Side-chain swaps in a minibinder against Providencia TonB

One arginine stands out at this site on the energy transducer TonB from Providencia: in the starting model, the 90-residue helical minibinder surrounds it with acidic and aromatic side chains. Every structure and binding outcome here comes from computation rather than experiment.

Target sequence: MGQPKNGMSNLADTQQINAYREKLRQEVERHKRYPRRAKSMKKQGVAQVQFRLTETGEITSARIVSSSGSELLDNAALAAVEKSQSVGKPPSGFAHIVTFKIEFK

Starting binder: NKLKEEIEKEENRLFKRLNYIVEKAKRTGNYKKYKKEFRKIDKELDDYFDEFDKKPESDDLARRRMKKFAKRMTKKLDELEKAIKKSKKQ

The predicted pose of the binder on its target:
């Protein structure tokens, strides 16, 4: 009982994973707020936030795994992830531990 | 727009004042002790100016409310700095 053809199946799986990742990124970005004190001090940088996804797509266990160099920006990145709501059930094969780069420029 | 420039000046003044106090606390070993209070003031300032950006009021009302807010926050910051100076030996 055949699996789908290799090229079409792999492309469709990759497209589902990429689409979900983009929805998840958009949800996190929707909650990203550049802290006003950081803007006033002209702080910029990239924080990497790692978090877990439940089977229903709920975000848990968010933590900084690479600092932006600013506690203000790190806390803002954490807050953006923690405020993010599920964007739906993750597709089959999507990682349950996710790391996002959250940039402030 | 003159009002917007006035608000931005007060915003910058208040955040620079807070930053000065935070950096002083770090240099004197008091940052961890006052970290929650710094975050509370930071959030109060952030929320106020975010709300202003979304729904600006009339010039007169907005100016009066902002000056009252700035006066209240300046008092909080002065009291906080005074408390930290008192704590520098510990």
């Amino acid at each position: 009982m055949g699996q789908p053809k290799n090229g079409m199946s792999n492309l469709a799986d990759t497209q589902q994973i990429n689409a979900y990742r983009e929805k998840l990124r958009q949800e996190v970005e929707r909650h990203k707020r550049y802290p006003r004190r950081a803007k006033s001090m002209k702080k910029q940088g990239v924080a990497q936030v790692q978090f877990r996804l439940t089977e229903t797509g709920e975000i848990t266990s968010a933590r900084i795994v690479s600092s932006s160099g600013s506690e203000l920006l790190d806390n803002a990145a954490l807050a953006a992830v923690e405020k993010s709501q599920s964007v739906g059930k993750p597709p089959s094969g999507f990682a349950h531990i996710v790391t996002f780069k959250i940039e402030f420029k | 727009n003159k009002l917007k420039e006035e608000i931005e000046k007060e915003e910058n003044r208040l955040f620079k004042r807070l930053n000065y106090i935070v950096e002083k606390a770090k240099r004197t070993g008091n940052y961890k002790k006052y970290k929650k209070e710094f975050r509370k003031i930071d959030k109060e300032l952030d929320d106020y100016f975010d709300e202003f950006d979304k729904k600006p009021e009339s010039d007169d009302l907005a100016r009066r409310r902002m000056k009252k807010f700035a006066k209240r926050m300046t008092k909080k910051l002065d009291e906080l700095e005074k408390a930290i100076k008192k704590s520098k030996k510990q």

That target residue is Arg36. It forms salt bridges with the binder's Glu11, Asp50 and Asp53 and lies against Phe15, Asp46 and Phe49. Its neighbour Arg37 pairs with binder Asp42, while target Glu71 meets binder Tyr31 and Lys35. Each variant is built on the current lead, initially this starting design.

Variant 1. All told, the tyrosine 31 to glutamine variant is predicted to bind about as well as the start. Tyr31, on binder helix 2, rests against target Glu71 and hydrogen bonds to it, whereas glutamine only grazes it. That contact therefore seems to contribute little. The swap is not kept.

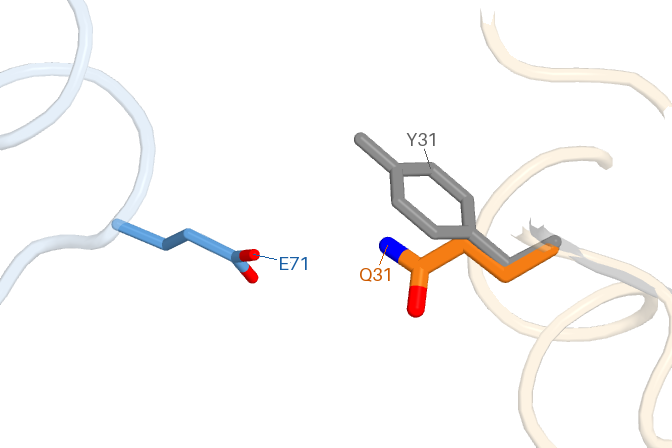
Tyrosine 31 to glutamine near target Glu71, with the old binder laid onto the new pose, the old side chain gray, the new one orange and the target residue blue. Dashes in these pictures mark polar contacts in a single prediction; the text follows the consensus of the predictions, so the two can differ.

Variant 2. Modelling suggests that, upon swapping leucine 18 to isoleucine, the binder gains affinity. Leu18, on helix 1, lies against target Arg37. Isoleucine makes only glancing contact, but binder Asn19 now settles against that arginine. Branching closer to the backbone may leave room for this adjustment. This variant becomes the current lead.

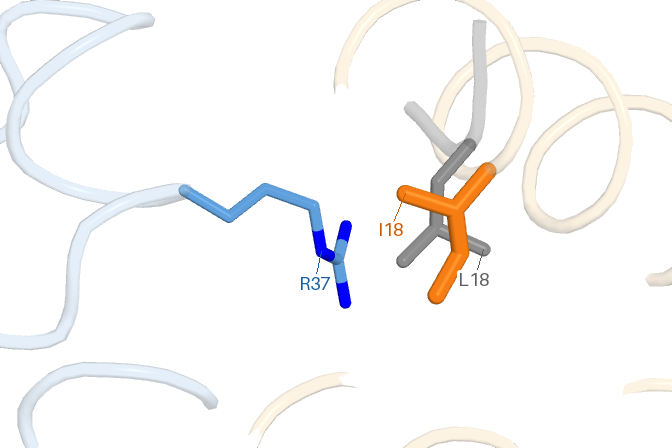
Leucine 18 to isoleucine beside target Arg37.

Variant 3. In the lysine 43 to methionine variant, the binder's predicted hold on the target is far weaker. Lys43, on helix 2, has no lasting target contact, yet with methionine the binder cannot be placed reliably. The contacts do not explain the loss, and the lead stands.

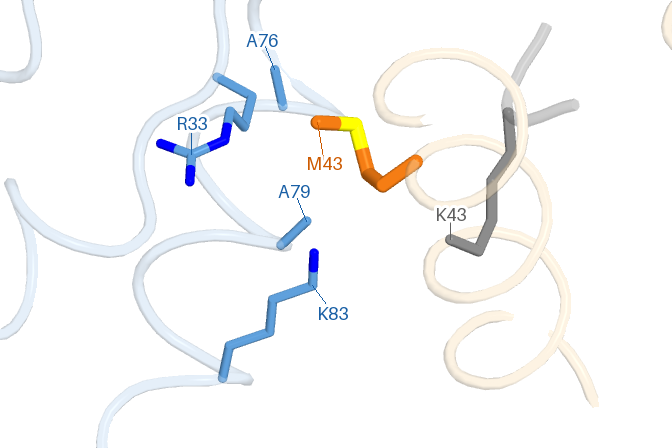
Lysine 43 to methionine, with target Arg33, Ala76, Ala79 and Lys83.

Variant 4. The binder is changed by swapping leucine 45 to phenylalanine. What follows for predicted binding is severe impairment. Leu45, on helix 2, does not consistently touch the target, and the variant has no dependable bound arrangement. The larger ring may disturb how the binder's own helices fit together. Leucine stays.

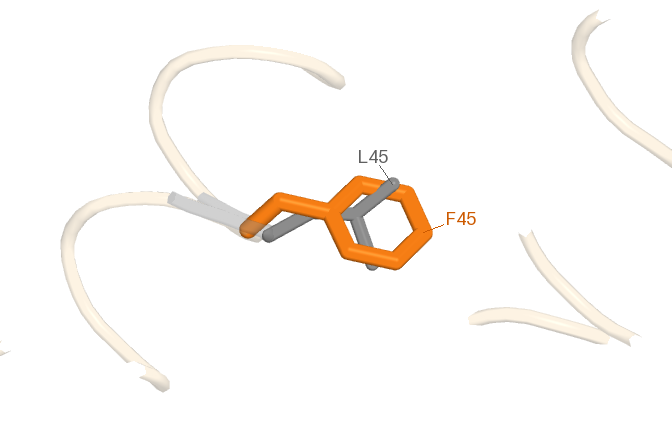
Leucine 45 to phenylalanine, laid onto the earlier design's pose, with no target residue close enough to draw.

Variant 5. The aspartate 42 to serine variant is predicted to bind much more weakly. Asp42, on helix 2, lies against target Arg37 and forms a salt bridge with it, while with serine the docking becomes uncertain. A short, neutral hydroxyl is probably a poor substitute for a carboxylate facing arginine. The swap is dropped.

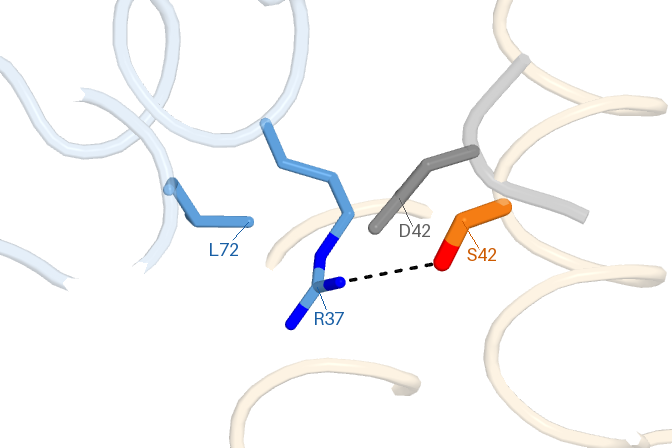
Aspartate 42 to serine, with target Arg37 and Leu72.

Variant 6. Modelling suggests that, upon swapping aspartate 46 to serine, the binder loses a great deal of affinity. Asp46, on helix 2, touches target Arg36 and hydrogen bonds to its backbone. The variant yields no trustworthy complex, perhaps because serine is too short to reach that backbone. The lead is unchanged.

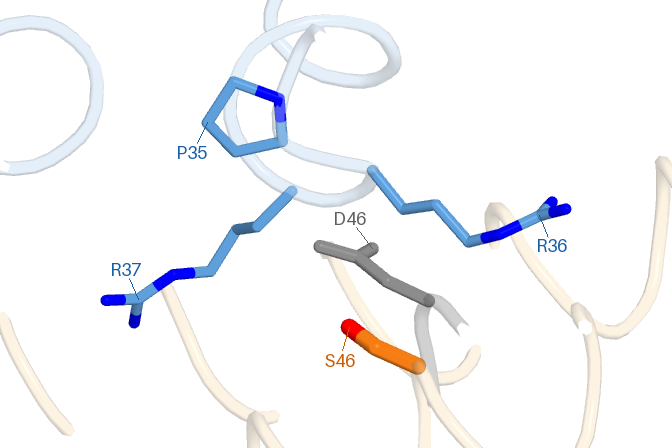
Aspartate 46 to serine, with target Pro35, Arg36 and Arg37.

Variant 7. In the aspartate 53 to glutamate variant, the computed hold on the target is essentially unchanged. Either acid at this helix 2 position forms a salt bridge with target Arg36, so the extra length appears tolerable. Binder Glu11 gains close contact with Arg36, while the backbone of Phe49 loses its hydrogen bond to it. Aspartate stays.

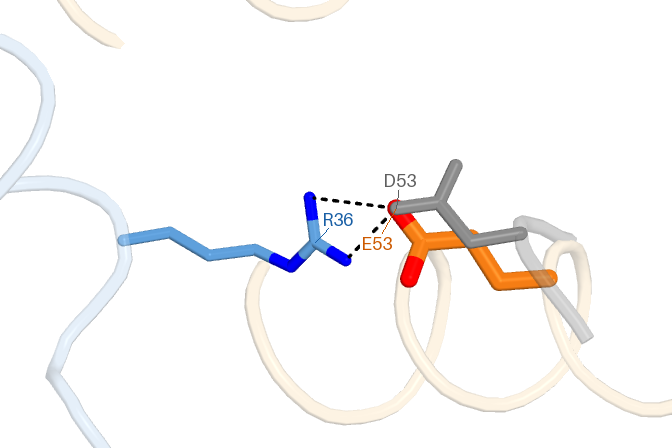
Aspartate 53 to glutamate beside target Arg36.

Variant 8. Asparagine 19 is changed to tryptophan. What follows is a large drop in predicted binding. Asn19, on helix 1, hydrogen bonds to target Arg37 and fits against both Arg37 and Met41. Tryptophan leaves the binding mode unresolved, plausibly because its bulky ring cannot reproduce that compact polar contact. The swap is discarded.

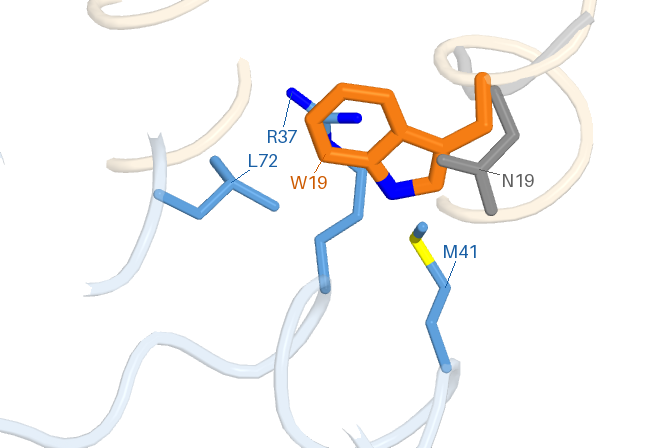
Asparagine 19 to tryptophan, laid onto the earlier pose, with target Arg37, Met41 and Leu72.

Variant 9. All told, the aspartate 47 to isoleucine variant is expected to bind far more weakly. In the current lead, Asp47 on helix 2 forms a salt bridge with target Arg33. Isoleucine offers no charge to pair with, which may be why the model finds no convincing placement. The lead stands.

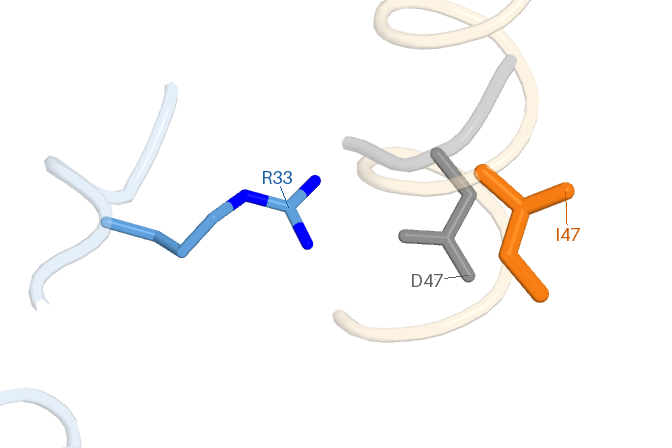
Aspartate 47 to isoleucine, laid onto the earlier pose, beside target Arg33.

Variant 10. Modelling suggests that swapping phenylalanine 49 to glutamate costs much of the binder's affinity. Phe49, on helix 2, lies along target Arg36 and hydrogen bonds to it through the binder backbone. With glutamate, the complex is poorly defined. Another acid among so many may bring repulsion while removing a useful flat surface. Phenylalanine stays.

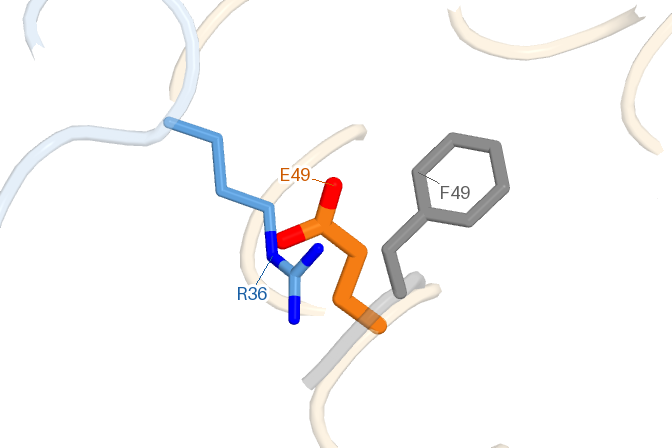
Phenylalanine 49 to glutamate, laid onto the earlier pose, beside target Arg36.

Variant 11. In the aspartate 47 to glycine variant, the predicted hold is much weaker. The side chain that pairs with target Arg33 is gone, and no reliable docking emerges. Glycine can also loosen a helix, but the similar result with isoleucine points to the missing carboxylate as the shared cause. The swap is dropped.

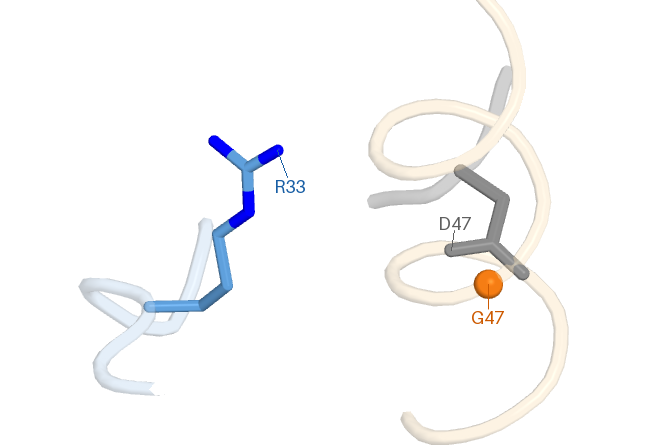
Aspartate 47 to glycine beside target Arg33.

Variant 12. The binder is changed by swapping phenylalanine 49 to tyrosine. What follows for modelled binding is heavy impairment. Tyrosine retains the ring that meets target Arg36, yet the binder's position becomes uncertain. Being aromatic is apparently not enough, and the added hydroxyl may not fit these surroundings. The lead is unchanged.

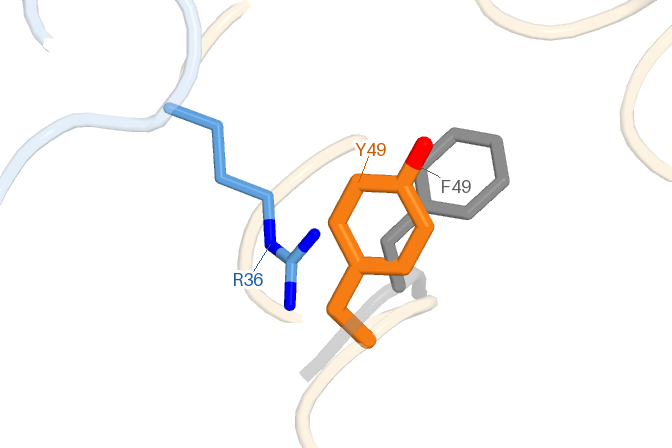
Phenylalanine 49 to tyrosine, laid onto the earlier pose, beside target Arg36.

Variant 13. The glutamate 11 to aspartate variant is predicted to bind far more weakly. Glu11 reaches from helix 1 to form a salt bridge with target Arg36, whereas aspartate gives no well-defined complex. Because the charge is the same, reach is probably what matters. Glutamate stays.

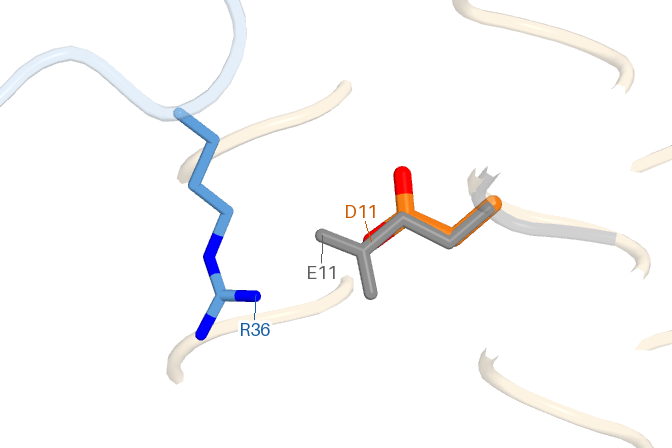
Glutamate 11 to aspartate, laid onto the earlier pose, beside target Arg36.

Variant 14. Modelling suggests that, upon swapping arginine 39 to tyrosine and lysine 43 to methionine together, the binder gains affinity. Both positions are on helix 2. Arg39 only brushes target Asn75, whereas Tyr39 sits against it. Position 43 has no lasting target contact before or after.

Elsewhere, binder Phe15 comes to rest against target Ser40, and binder Ile18 against Arg37. Binder Asn19 and Asp42 lose their snug fit against Arg37, and Phe49 loses its backbone hydrogen bond to Arg36. Since Met43 alone fares badly in variant 3, Tyr39 seems to make the difference, perhaps by laying a broad ring on the target helix, although it is not tested alone. Both swaps enter the current lead.

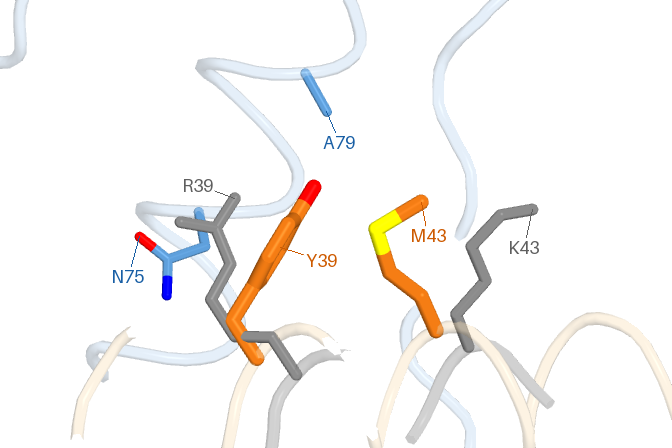
Arginine 39 to tyrosine and lysine 43 to methionine, with target Asn75 and Ala79.

Variant 15. In the aspartate 46 to asparagine variant, the binder's predicted hold is far stronger. Both residues nestle against target Pro35 and Arg36 and hydrogen bond to the Arg36 backbone, but asparagine also bonds to the backbone of target Tyr34. An amide can donate as well as accept hydrogen bonds, which likely suits this exposed main chain better than a carboxylate that only accepts.

Binder Lys35, Tyr39 and Met43 also gain contact with target Asn75, Ala76 and Arg33, respectively. Binder Tyr31 loses its hydrogen bond to Glu71, and binder Asp50 loses a salt bridge to Arg33. This variant becomes the current lead.

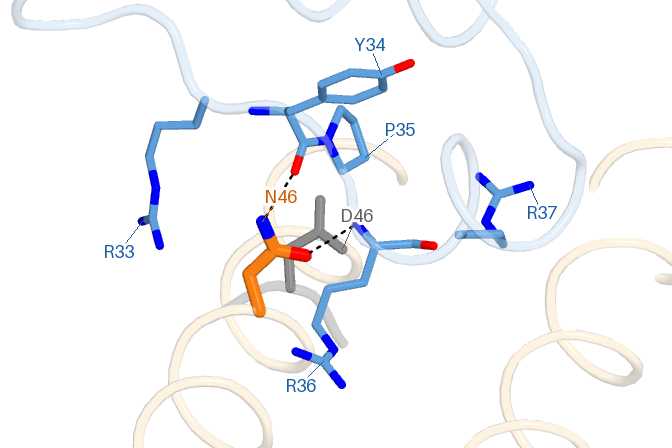
Aspartate 46 to asparagine, with target Arg33, Tyr34, Pro35, Arg36 and Arg37.

Variant 16. Phenylalanine 49 is changed to glycine. What follows for predicted binding is impairment. The ring lies along target Arg36, whereas glycine hardly reaches it, so lost contact surface is a plausible cause. The swap is not kept.

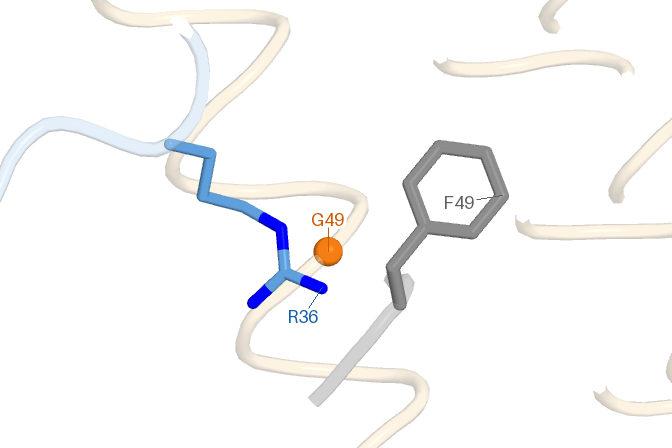
Phenylalanine 49 to glycine beside target Arg36.

Variant 17. Rebuilt on the current lead, the leucine 45 to phenylalanine variant is predicted to bind much more weakly. Leu45 now skims target Arg36, and phenylalanine again leaves the binder without a credible placement. So faint a contact hardly explains the loss, and crowding within the binder remains a possibility. Leucine stays.

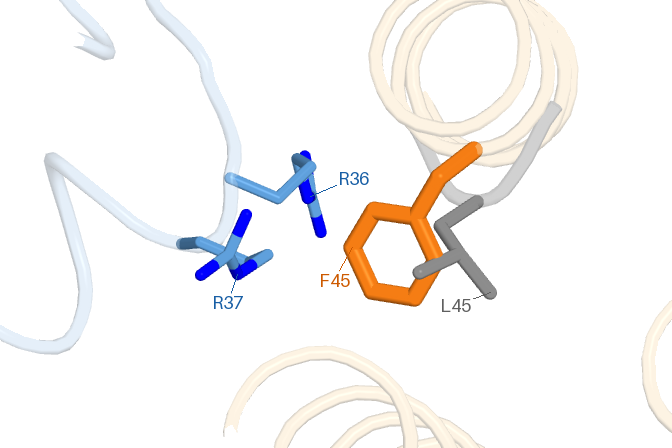
Leucine 45 to phenylalanine, with target Arg36 and Arg37.

Variant 18. Modelling suggests that, upon swapping phenylalanine 49 to glycine and arginine 65 to lysine, the binder roughly retains its affinity. Gly49 again gives up most of the contact with target Arg36. Position 65, on helix 3, has no persistent target contact with either side chain. Comparison with variant 16 suggests that lysine offsets the cost of glycine, but the contacts do not show how. Neither swap is kept.

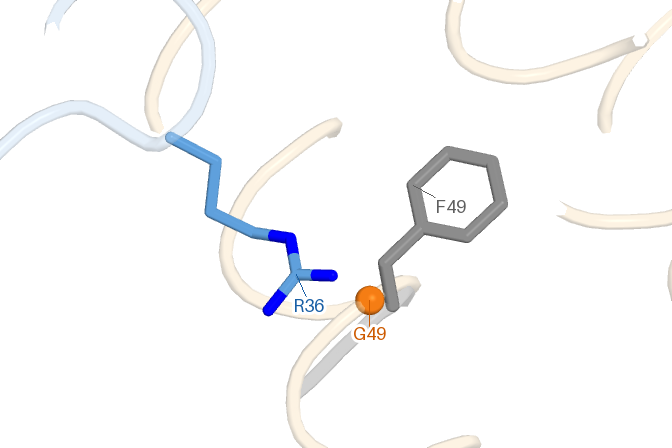
Phenylalanine 49 to glycine in this variant, beside target Arg36.

The best design overall is variant 15, which is predicted to bind far better than the start and has a confidently modelled interface. It carries leucine 18 to isoleucine, arginine 39 to tyrosine, lysine 43 to methionine and aspartate 46 to asparagine.

Final binder: NKLKEEIEKEENRLFKRINYIVEKAKRTGNYKKYKKEFYKIDMELNDYFDEFDKKPESDDLARRRMKKFAKRMTKKLDELEKAIKKSKKQ

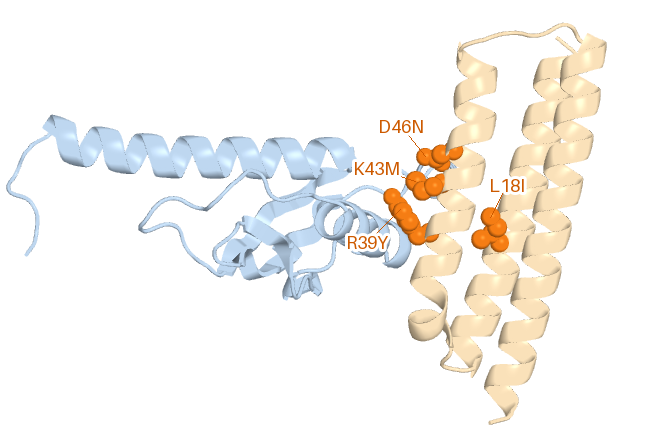
The whole final complex, with the target pale blue, the binder pale orange and the side chains that differ from the start as orange spheres.

Against this target, the predictions favor acids positioned to meet its arginines: binder Asp47 for Arg33, Asp42 for Arg37, and Glu11, Asp50 and Asp53 for Arg36. Position 11 appears to need glutamate's length, while position 53 accepts either acid. Position 46 faces the target backbone at Tyr34 and Arg36, and there asparagine's neutral amide is strongly preferred to aspartate.

Around these polar contacts, the models favor close-fitting binder side chains: Ile18 and Asn19 at target Arg37, Phe49 along Arg36, and Tyr39 over Ala76 and Ala79. Binder Met43 lies against target Arg33 and Pro35, but is supported only alongside Tyr39. Binder Phe15 covers target Arg36, Arg37 and Ser40, and binder Lys26 and Lys36 pair with target Glu71 and Glu82, though no swap tests these or Asp50.

The predictions argue against removing the binder's acids at 42 and 47, shortening the side chains at 11 and 46, and putting large rings at 19 and 45. They also disfavor glutamate or tyrosine at 49, where glycine breaks even only when paired with Lys65.